The target is a WXG100 family type VII secretion target from Streptomyces.

Target sequence: MGIAPQDRIESLCRNDMDAIERDVAAIKAAMKKVDEMMPRTWTGKDADHWRTAYEARMKQLKHLFETFPTEEKQLVEQARRKQEKLDQKMHGGHV

Starting minibinder sequence: MTIIEELEERIDESKALARGFKGRIDGLKALKDAAEADPNKARKGQNEKEIDWIRKLRKPLKKIHKVHREIISLLEELLEKLKEEAAQ

A model of the two together, with the target as the first chain:
């Protein structure tokens, strides 16, 4: 029994999902910074029209962000179940 | 730091993150391609399960990579607009 099955399947999946969530947080922080700087730098009717279009596109991206937690939870749970089945195969013959 | 410099920094950061996820996506594709190309019929069932699992893992990674491409596009458009306004 070399590498523990839990360390291979579940941990690799969890690492990928954690990386996605760290990245979503970083994107949100970056966009918040842009939102804070925009009113101080560029104002007027043209800026308002641009901001309206920009916010609509950002809303679409926010919907993509909202898909990640459920998808990540499902994949981590599937990885955990795959790990458990592997553990059972590795130990099932001794009982 | 100016808003233009801040946007350039954010764009560079998003490009670096996109390359990271792209690398992970491509690594998983290489594993999937190897499983698909394996001629050993005794491993066919295991390979089919591995292919399916890799496809599932790649899906959210592709989504976040796509988000980065969208963010880069949005920020580059904003940057270009701000440069145009500053030139008036």
């Amino acid at each position: 029994m070399g590498i523990a099955p839990q360390d291979r399947i579940e941990s690799l999946c969890r690492n990928d999902m954690d990386a996605i969530e760290r990245d979503v947080a970083a994107i949100k922080a970056a966009m918040k910074k842009v939102d804070e700087m925009m009113p101080r730098t560029w104002t007027g009717k043209d800026a308002d029209h641009w901001r309206t279009a920009y916010e609509a596109r950002m809303k679409q991206l926010k919907h993509l962000f909202e898909t990640f937690p459920t998808e990540e939870k499902q994949l981590v749970e599937q990885a955990r179940r795959k790990q458990e089945k592997l553990d059972q195969k590795m130990h099932g013959g001794h009982v | 730091m100016t808003i233009i410099e801040e946007l350039e920094e954010r764009i560079d950061e998003s490009k670096a993150l996109a390359r990271g996820f792209k690398g992970r996506i491509d690594g998983l594709k290489a594993l999937k391609d190897a499983a698909e190309a394996d001629p050993n019929k005794a491993r066919k069932g295991q390979n089919e399960k591995e292919i399916d699992w890799i496809r599932k893992l790649r899906k959210p990674l592709k989504k976040i990579h796509k988000v980065h491409r969208e963010i880069i596009s949005l920020l580059e458009e904003l940057l270009e607009k701000l440069k145009e306004e500053a030139a008036q």

All structures and binding effects described here are computed, and would take experiments to confirm.

## Mutant 1

What does I3V+K81W+E85W do at the binder's two ends?

Prediction: Affinity is expected to stay about the same. The smaller Val3 keeps the contacts Ile3 makes with target Met37 and Thr41. At the end of helix 2, Trp81 retains target Trp42 and adds Asp46, while Trp85 lies against target Thr41 and Trp42. The extra aromatic surface brings no evident benefit, and the starting design remains the parent sequence.

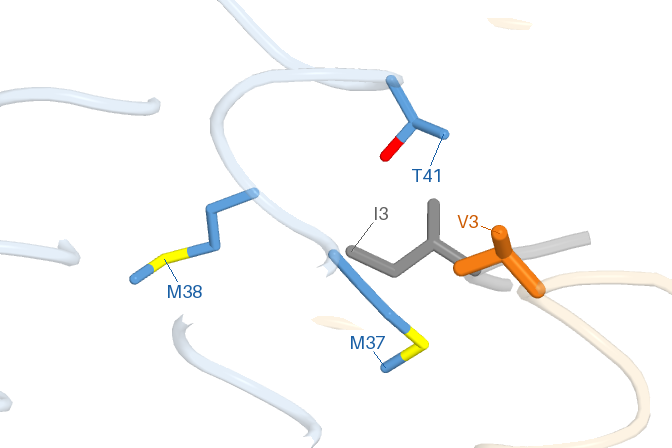
I3V beside target Met37, Met38 and Thr41, with the old side chain in gray, the new one in orange and target residues in blue. These views use one predicted model apiece and draw its polar contacts as dashes; a bond that most other predictions lack is treated as absent in the text.

## Mutant 2

How does L31R+E85I fare?

Prediction: This pair is expected to enhance affinity. In helix 1, Leu31 has no stable partner, whereas Arg31 forms a salt bridge with target Asp16. Ile85, like the glutamate before it, only grazes target Trp42.

The binder also shifts on the target: its Glu6 gains a salt bridge to target Arg40, and its Phe21 leaves target Ala19 and Ile20. Pairing a long, positive side chain with Asp16 is a plausible cause of the gain, though neither edit is tested alone. Both enter the parent sequence.

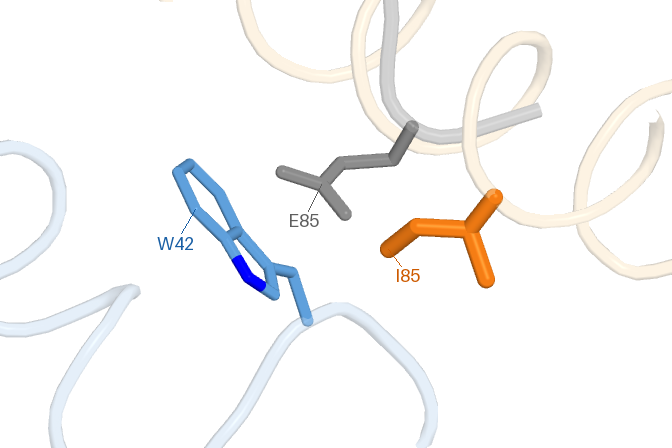
E85I next to target Trp42.

## Mutant 3

What comes of changing charges on helix 2 with E50R+L57E?

Prediction: Little change in affinity is expected. Binder position 50 stays peripheral, near target Leu12. Leu57 rests on the target's hydrophobic Ile20 and Phe68, while Glu57 meets target Met17 and the like-charged Asp16. That looks unfavorable, and the contacts do not explain why it is tolerated. The parent sequence stands.

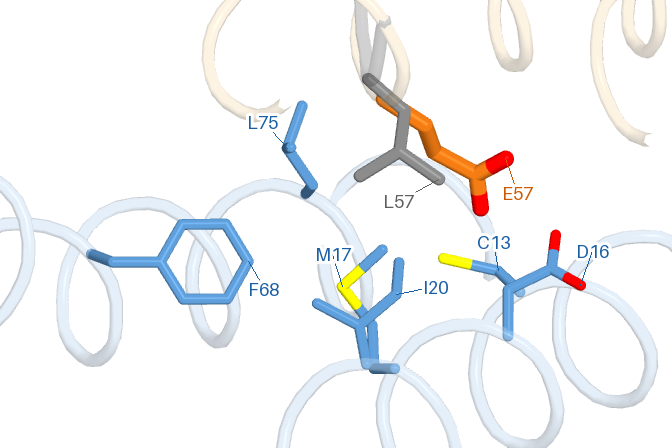
L57E among target Asp16, Met17, Ile20 and Phe68.

## Mutant 4

Does L7F+S14V+L74Q alter binding?

Prediction: Expected affinity holds level. On helix 1, Phe7 trades target Met37 for Val34, Met38 and Pro39, and Val14 sits more fully against target Ala30 and Met31. On helix 2, Gln74 preserves a backbone hydrogen bond with target Trp50. Binder Ile3 loses its contacts, which may cancel the gains. None of the edits is kept.

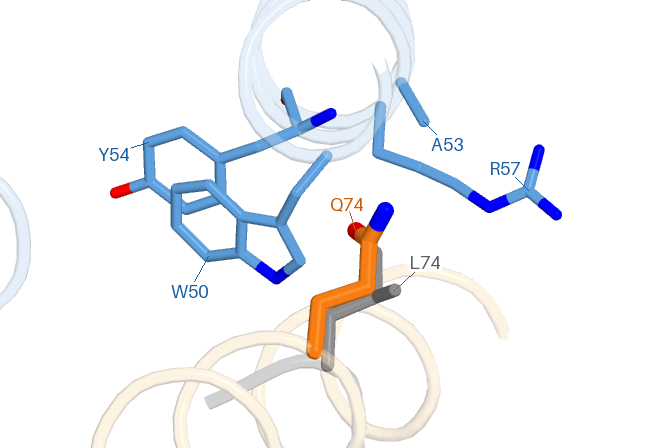
L74Q with target Trp50, Ala53, Tyr54 and Arg57.

## Mutant 5

What happens with I3E+R24A, both in helix 1?

Prediction: The mutant is expected to bind much like the parent sequence, which is retained. Glu3 gives up target Met37 and Arg40 for contact with Pro39 and a hydrogen bond to Thr41. Ala24 cannot form the arginine's salt bridge to target Asp23, and binder Glu6 loses its bridge to target Arg40. Neither ion pair appears essential.

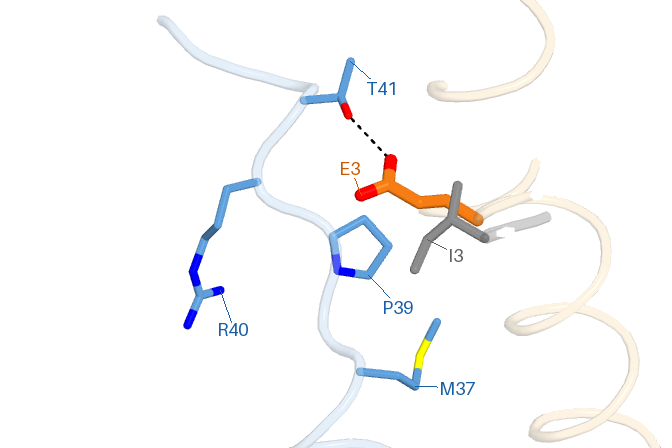
I3E near target Met37, Pro39, Arg40 and Thr41.

## Mutant 6

Does shortening two acidic side chains with E50D+E70D matter?

Prediction: No real shift in affinity is expected. On helix 2, Asp50 still only brushes target Leu12, and Asp70 keeps the salt bridge to target Arg57. That pairing seems to accept either side-chain length. The edits are not carried forward.

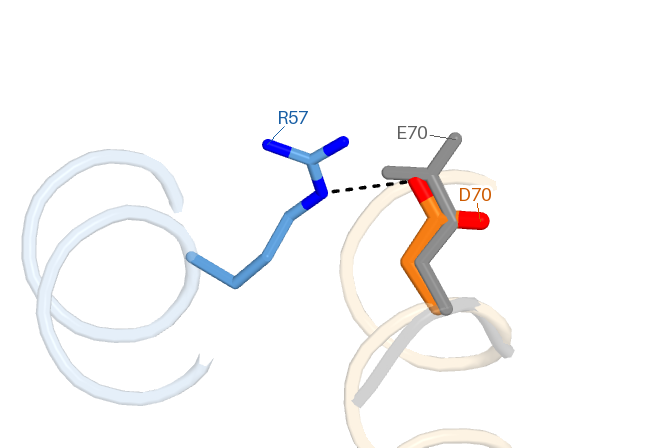
E70D beside target Arg57.

## Mutant 7

How does the binder respond to I3R+L61H+I64P?

Prediction: Its modelled affinity is about unchanged. Arg3 hydrogen bonds to the backbone of target Met37. In helix 2, His61 keeps the leucine's partners, target Ile20 and Phe68, while Pro64 retains target Leu64 and Phe65 and adds Phe68. Proline usually strains a helix, so the tolerance is surprising, although the preserved contacts may help. The parent sequence stays.

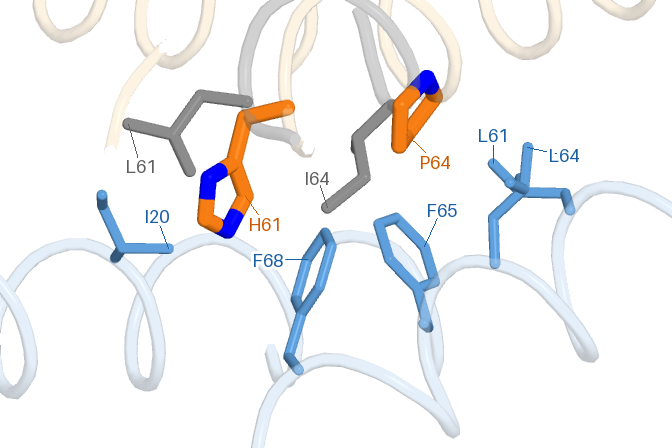
I64P and L61H facing target Ile20, Leu64, Phe65 and Phe68.

## Mutant 8

What is the effect of R10F+L57I+L78T?

Prediction: The combination is expected to be neutral for affinity. Phe10 removes a positive charge beside target Lys33 and adds contact with Met37. Ile57 exchanges target Ile20 for Leu75, and the small Thr78 no longer reaches target Trp42 or Trp50. Relief on helix 1 may be offset by thinner packing on helix 2. The mutant is set aside.

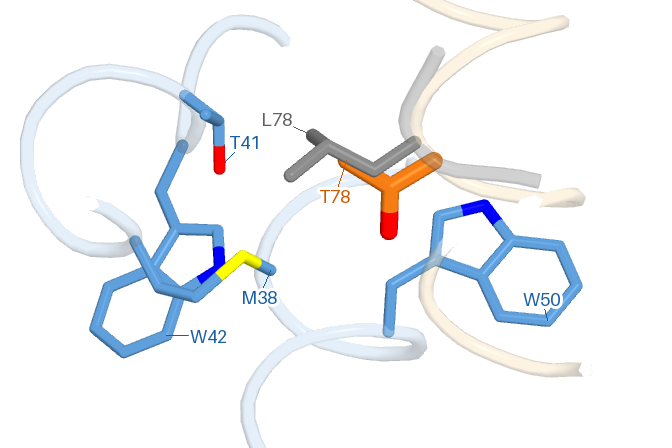
L78T with target Met38, Thr41, Trp42 and Trp50.

## Mutant 9

Where does F21Y+E77Q leave the design?

Prediction: Computed affinity stays close to that of the parent sequence. Tyr21 in helix 1 lies against target Asp23 and Ile27 just as phenylalanine does, and position 77 in helix 2 still only skims target Trp50. Neither the added hydroxyl nor the amide finds a new partner, and neither edit is kept.

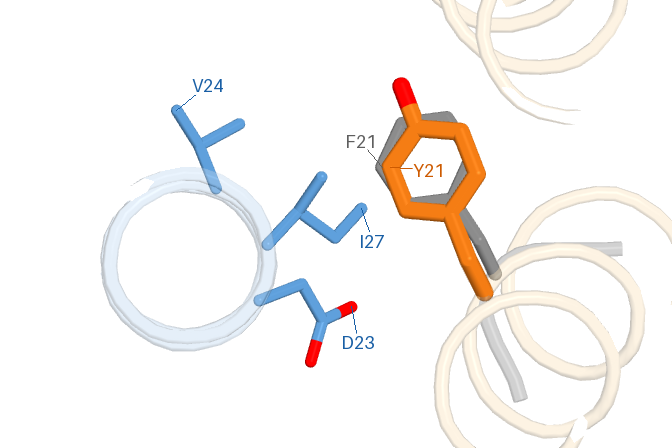
F21Y alongside target Asp23, Val24 and Ile27.

## Mutant 10

What does W53Y+K56H+V67L do along helix 2?

Prediction: It is expected to leave affinity roughly as it is. Tyr53 keeps the tryptophan's hydrogen bond to target Asp16 and its contact with Cys13, but loses Met17, Leu75 and Val76. His56 gives up a hydrogen bond to target Gln78 while easing a likely repulsion from Lys82, so these effects may balance. Leu67 meets the same residues as valine. The parent sequence is unchanged.

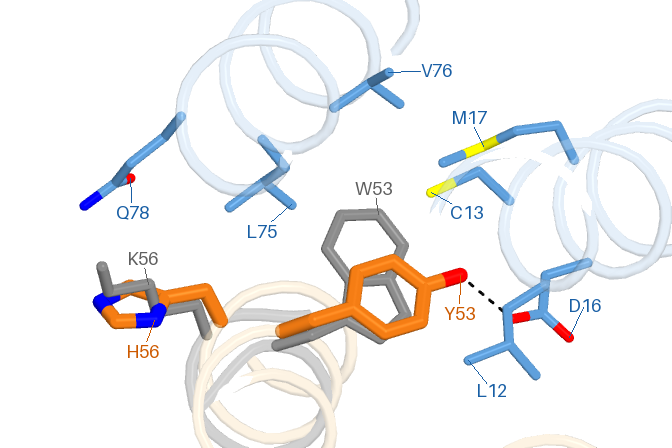
W53Y and K56H near target Cys13, Asp16, Leu75 and Gln78.

## Mutant 11

How does W53F+L82N compare with the parent sequence?

Prediction: The two are expected to bind similarly. Phe53 contacts target Cys13, Met17 and Leu75 but has no side-chain donor for Asp16, suggesting that this hydrogen bond is dispensable. Near the end of helix 2, Asn82 lets go of target Thr41 and Trp42. New contacts elsewhere, such as binder Leu57 with target Met17, may compensate. Both edits are dropped.

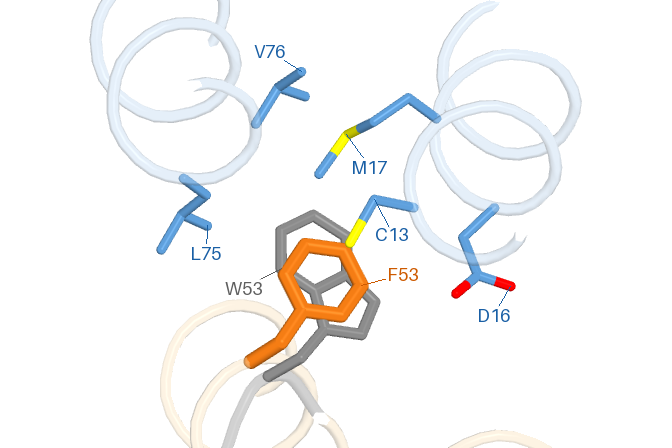
W53F amid target Cys13, Asp16, Met17 and Leu75.

## Mutant 12

What follows from the smaller side chains of E6D+V67S?

Prediction: Affinity is expected to hold steady. Asp6 in helix 1 stays on target Met37 but loses the salt bridge to Arg40. In helix 2, Val67 touches target Arg57, Gln60, Leu61 and Leu64, of which Ser67 keeps only Leu61. The contacts give no clear reason why these losses cost so little. The parent sequence carries on.

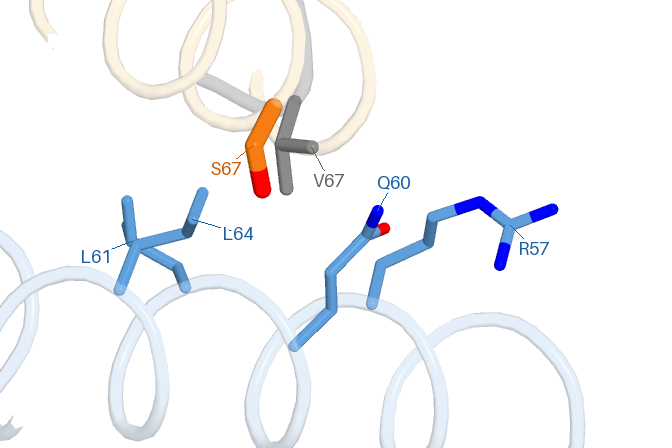
V67S opposite target Arg57, Gln60, Leu61 and Leu64.

## Mutant 13

Does L17D+W53Y+K81I make a difference?

Prediction: No appreciable difference in affinity is expected. Asp17 in helix 1 keeps target Ala26 but loses Ile27, and Ile81 lacks the lysine's contact with target Trp42. Tyr53 again hydrogen bonds to target Asp16 while covering less of the nearby surface than tryptophan. The lost contacts may be secondary ones. These edits are not adopted.

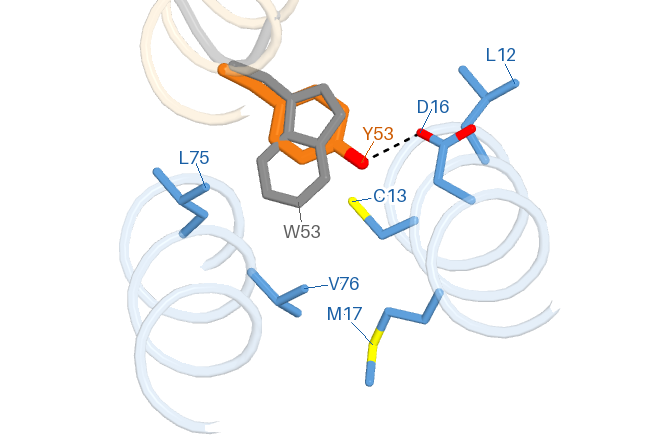
W53Y with target Cys13, Asp16, Met17 and Leu75.

## Mutant 14

What happens with I3L+K49I+W53Y?

Prediction: Together, these edits are expected to enhance affinity. Lys49 in helix 2 touches target Ile9 and Lys82; Ile49 keeps both and extends to target Ala79, Gln83 and Leu86. Leu3 has the same partners as isoleucine, and Tyr53 retains target Cys13, Met17 and the hydrogen bond to Asp16. Nearby, binder Leu57 gains target Met17 and Leu75.

Ile49 is the likeliest contributor, since a branched, uncharged side chain should suit a partly hydrophobic patch that already holds a lysine, and the earlier mutants with Tyr53 were neutral. No mutant isolates it, however. All three edits join the parent sequence.

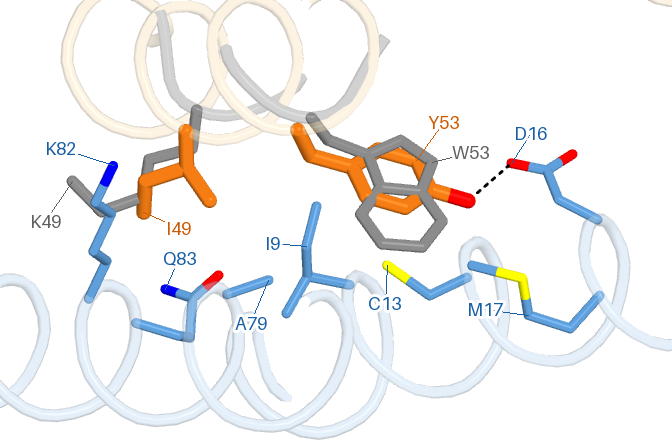
W53Y and K49I with target Ile9, Cys13, Asp16, Ala79, Lys82 and Gln83.

## Mutant 15

How does R10G+R24Q+Q46I turn out?

Prediction: Expected affinity is on a par with the updated parent sequence, which stays in place. Gly10 sheds most of the arginine's packing, along with its likely repulsion from target Lys33. Gln24 replaces the salt bridge to target Asp23 with a hydrogen bond, and Ile46 leans on target Gln83 instead of hydrogen bonding to it. A new salt bridge from binder Glu13 to target Lys33 may make up for the losses.

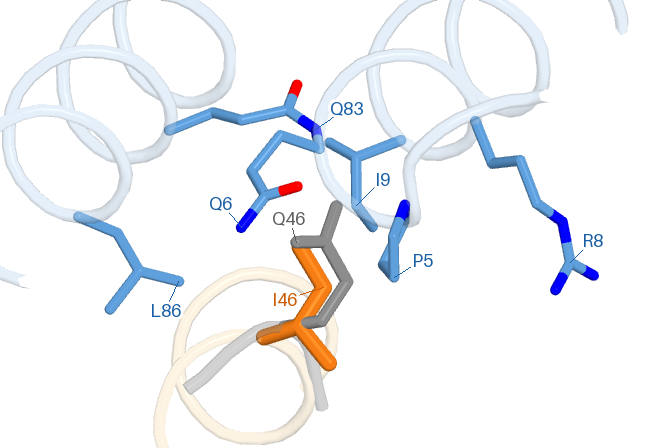
Q46I near target Ile9, Gln83 and Leu86.

## Mutant 16

What does E13D+K56I+I71L change?

Prediction: Modelled affinity hardly moves. In helix 2, Leu71 keeps target Arg57, Met58 and Leu61 and adds Met31 and Tyr54. Ile56 stays on target Leu75 without the hydrogen bond to Gln78, and Asp13 in helix 1 loses a faint contact with target Lys33. Isoleucine may already fill the space at binder position 71 well enough. The edits are left out.

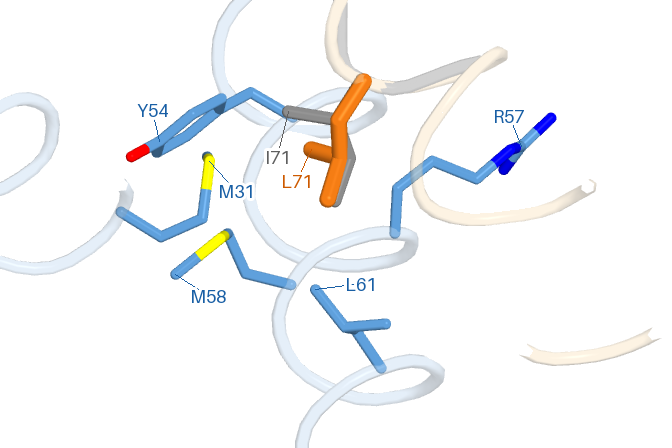
I71L among target Met31, Tyr54, Arg57, Met58 and Leu61.

## Mutant 17

What results from Y53W+H68V+L75F on helix 2?

Prediction: About the same affinity is expected. Trp53 regains target Leu75 and Val76, Val68 adds target Met31 and Leu61, and Phe75 adds target Met31 and Met38. Meanwhile binder Leu3 moves from target Met37, Arg40 and Thr41 to Pro39, so packing gained in one place may be paid for in another. The parent sequence is kept.

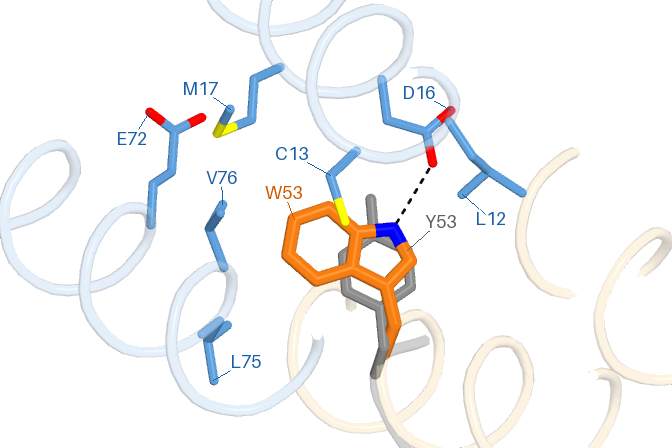
Y53W beside target Cys13, Asp16, Met17, Leu75 and Val76.

## The resulting design

The best design overall is mutant 14, which differs from the start by I3L+L31R+K49I+W53Y+E85I. It is expected to have much higher affinity than the start, and its interface is modelled with confidence.

Final sequence: MTLIEELEERIDESKALARGFKGRIDGLKARKDAAEADPNKARKGQNEIEIDYIRKLRKPLKKIHKVHREIISLLEELLEKLKEIAAQ

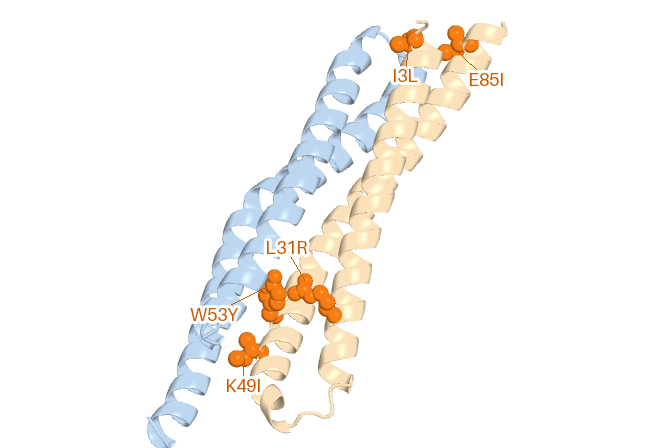
The whole final complex, with the target in pale blue, the binder in pale orange and side chains that differ from the start as orange spheres.

## What this target wants

The predictions favor a long hydrophobic face on binder helix 2. Ile49 fits the patch around target Ile9, Ala79 and Leu86. Binder Leu57, Pro60, Leu61 and Ile64 cover the area around target Ile20, Phe65 and Phe68. Further along, binder Ile71, Leu74, Leu75 and Leu78 meet the stretch containing target Trp42, Trp50, Tyr54 and Met58. Binder position 53, beside target Cys13, accepts tyrosine, tryptophan or phenylalanine.

Around this face, they favor complementary charge, especially binder Arg31 opposite target Asp16. Arg31 and Ile49 are the most plausible sources of improvement, though each arrives with other edits. Either acidic residue at binder position 70 pairs with target Arg57, while the salt bridges from binder Glu6 and Arg24 appear replaceable.

No mutant is expected to reduce affinity clearly, so the evidence on what to avoid is mild. The predictions lean against a lysine at binder position 49, next to target Lys82, and a leucine at 31, which cannot pair with target Asp16. They show no reward for combinations that add bulky aromatics at binder positions 7, 75, 81 or 85, or polar side chains at 57, 61, 67, 74 or 78. Extra contact alone is a poor guide to predicted affinity here, because a gain at one site often comes with a loss at another.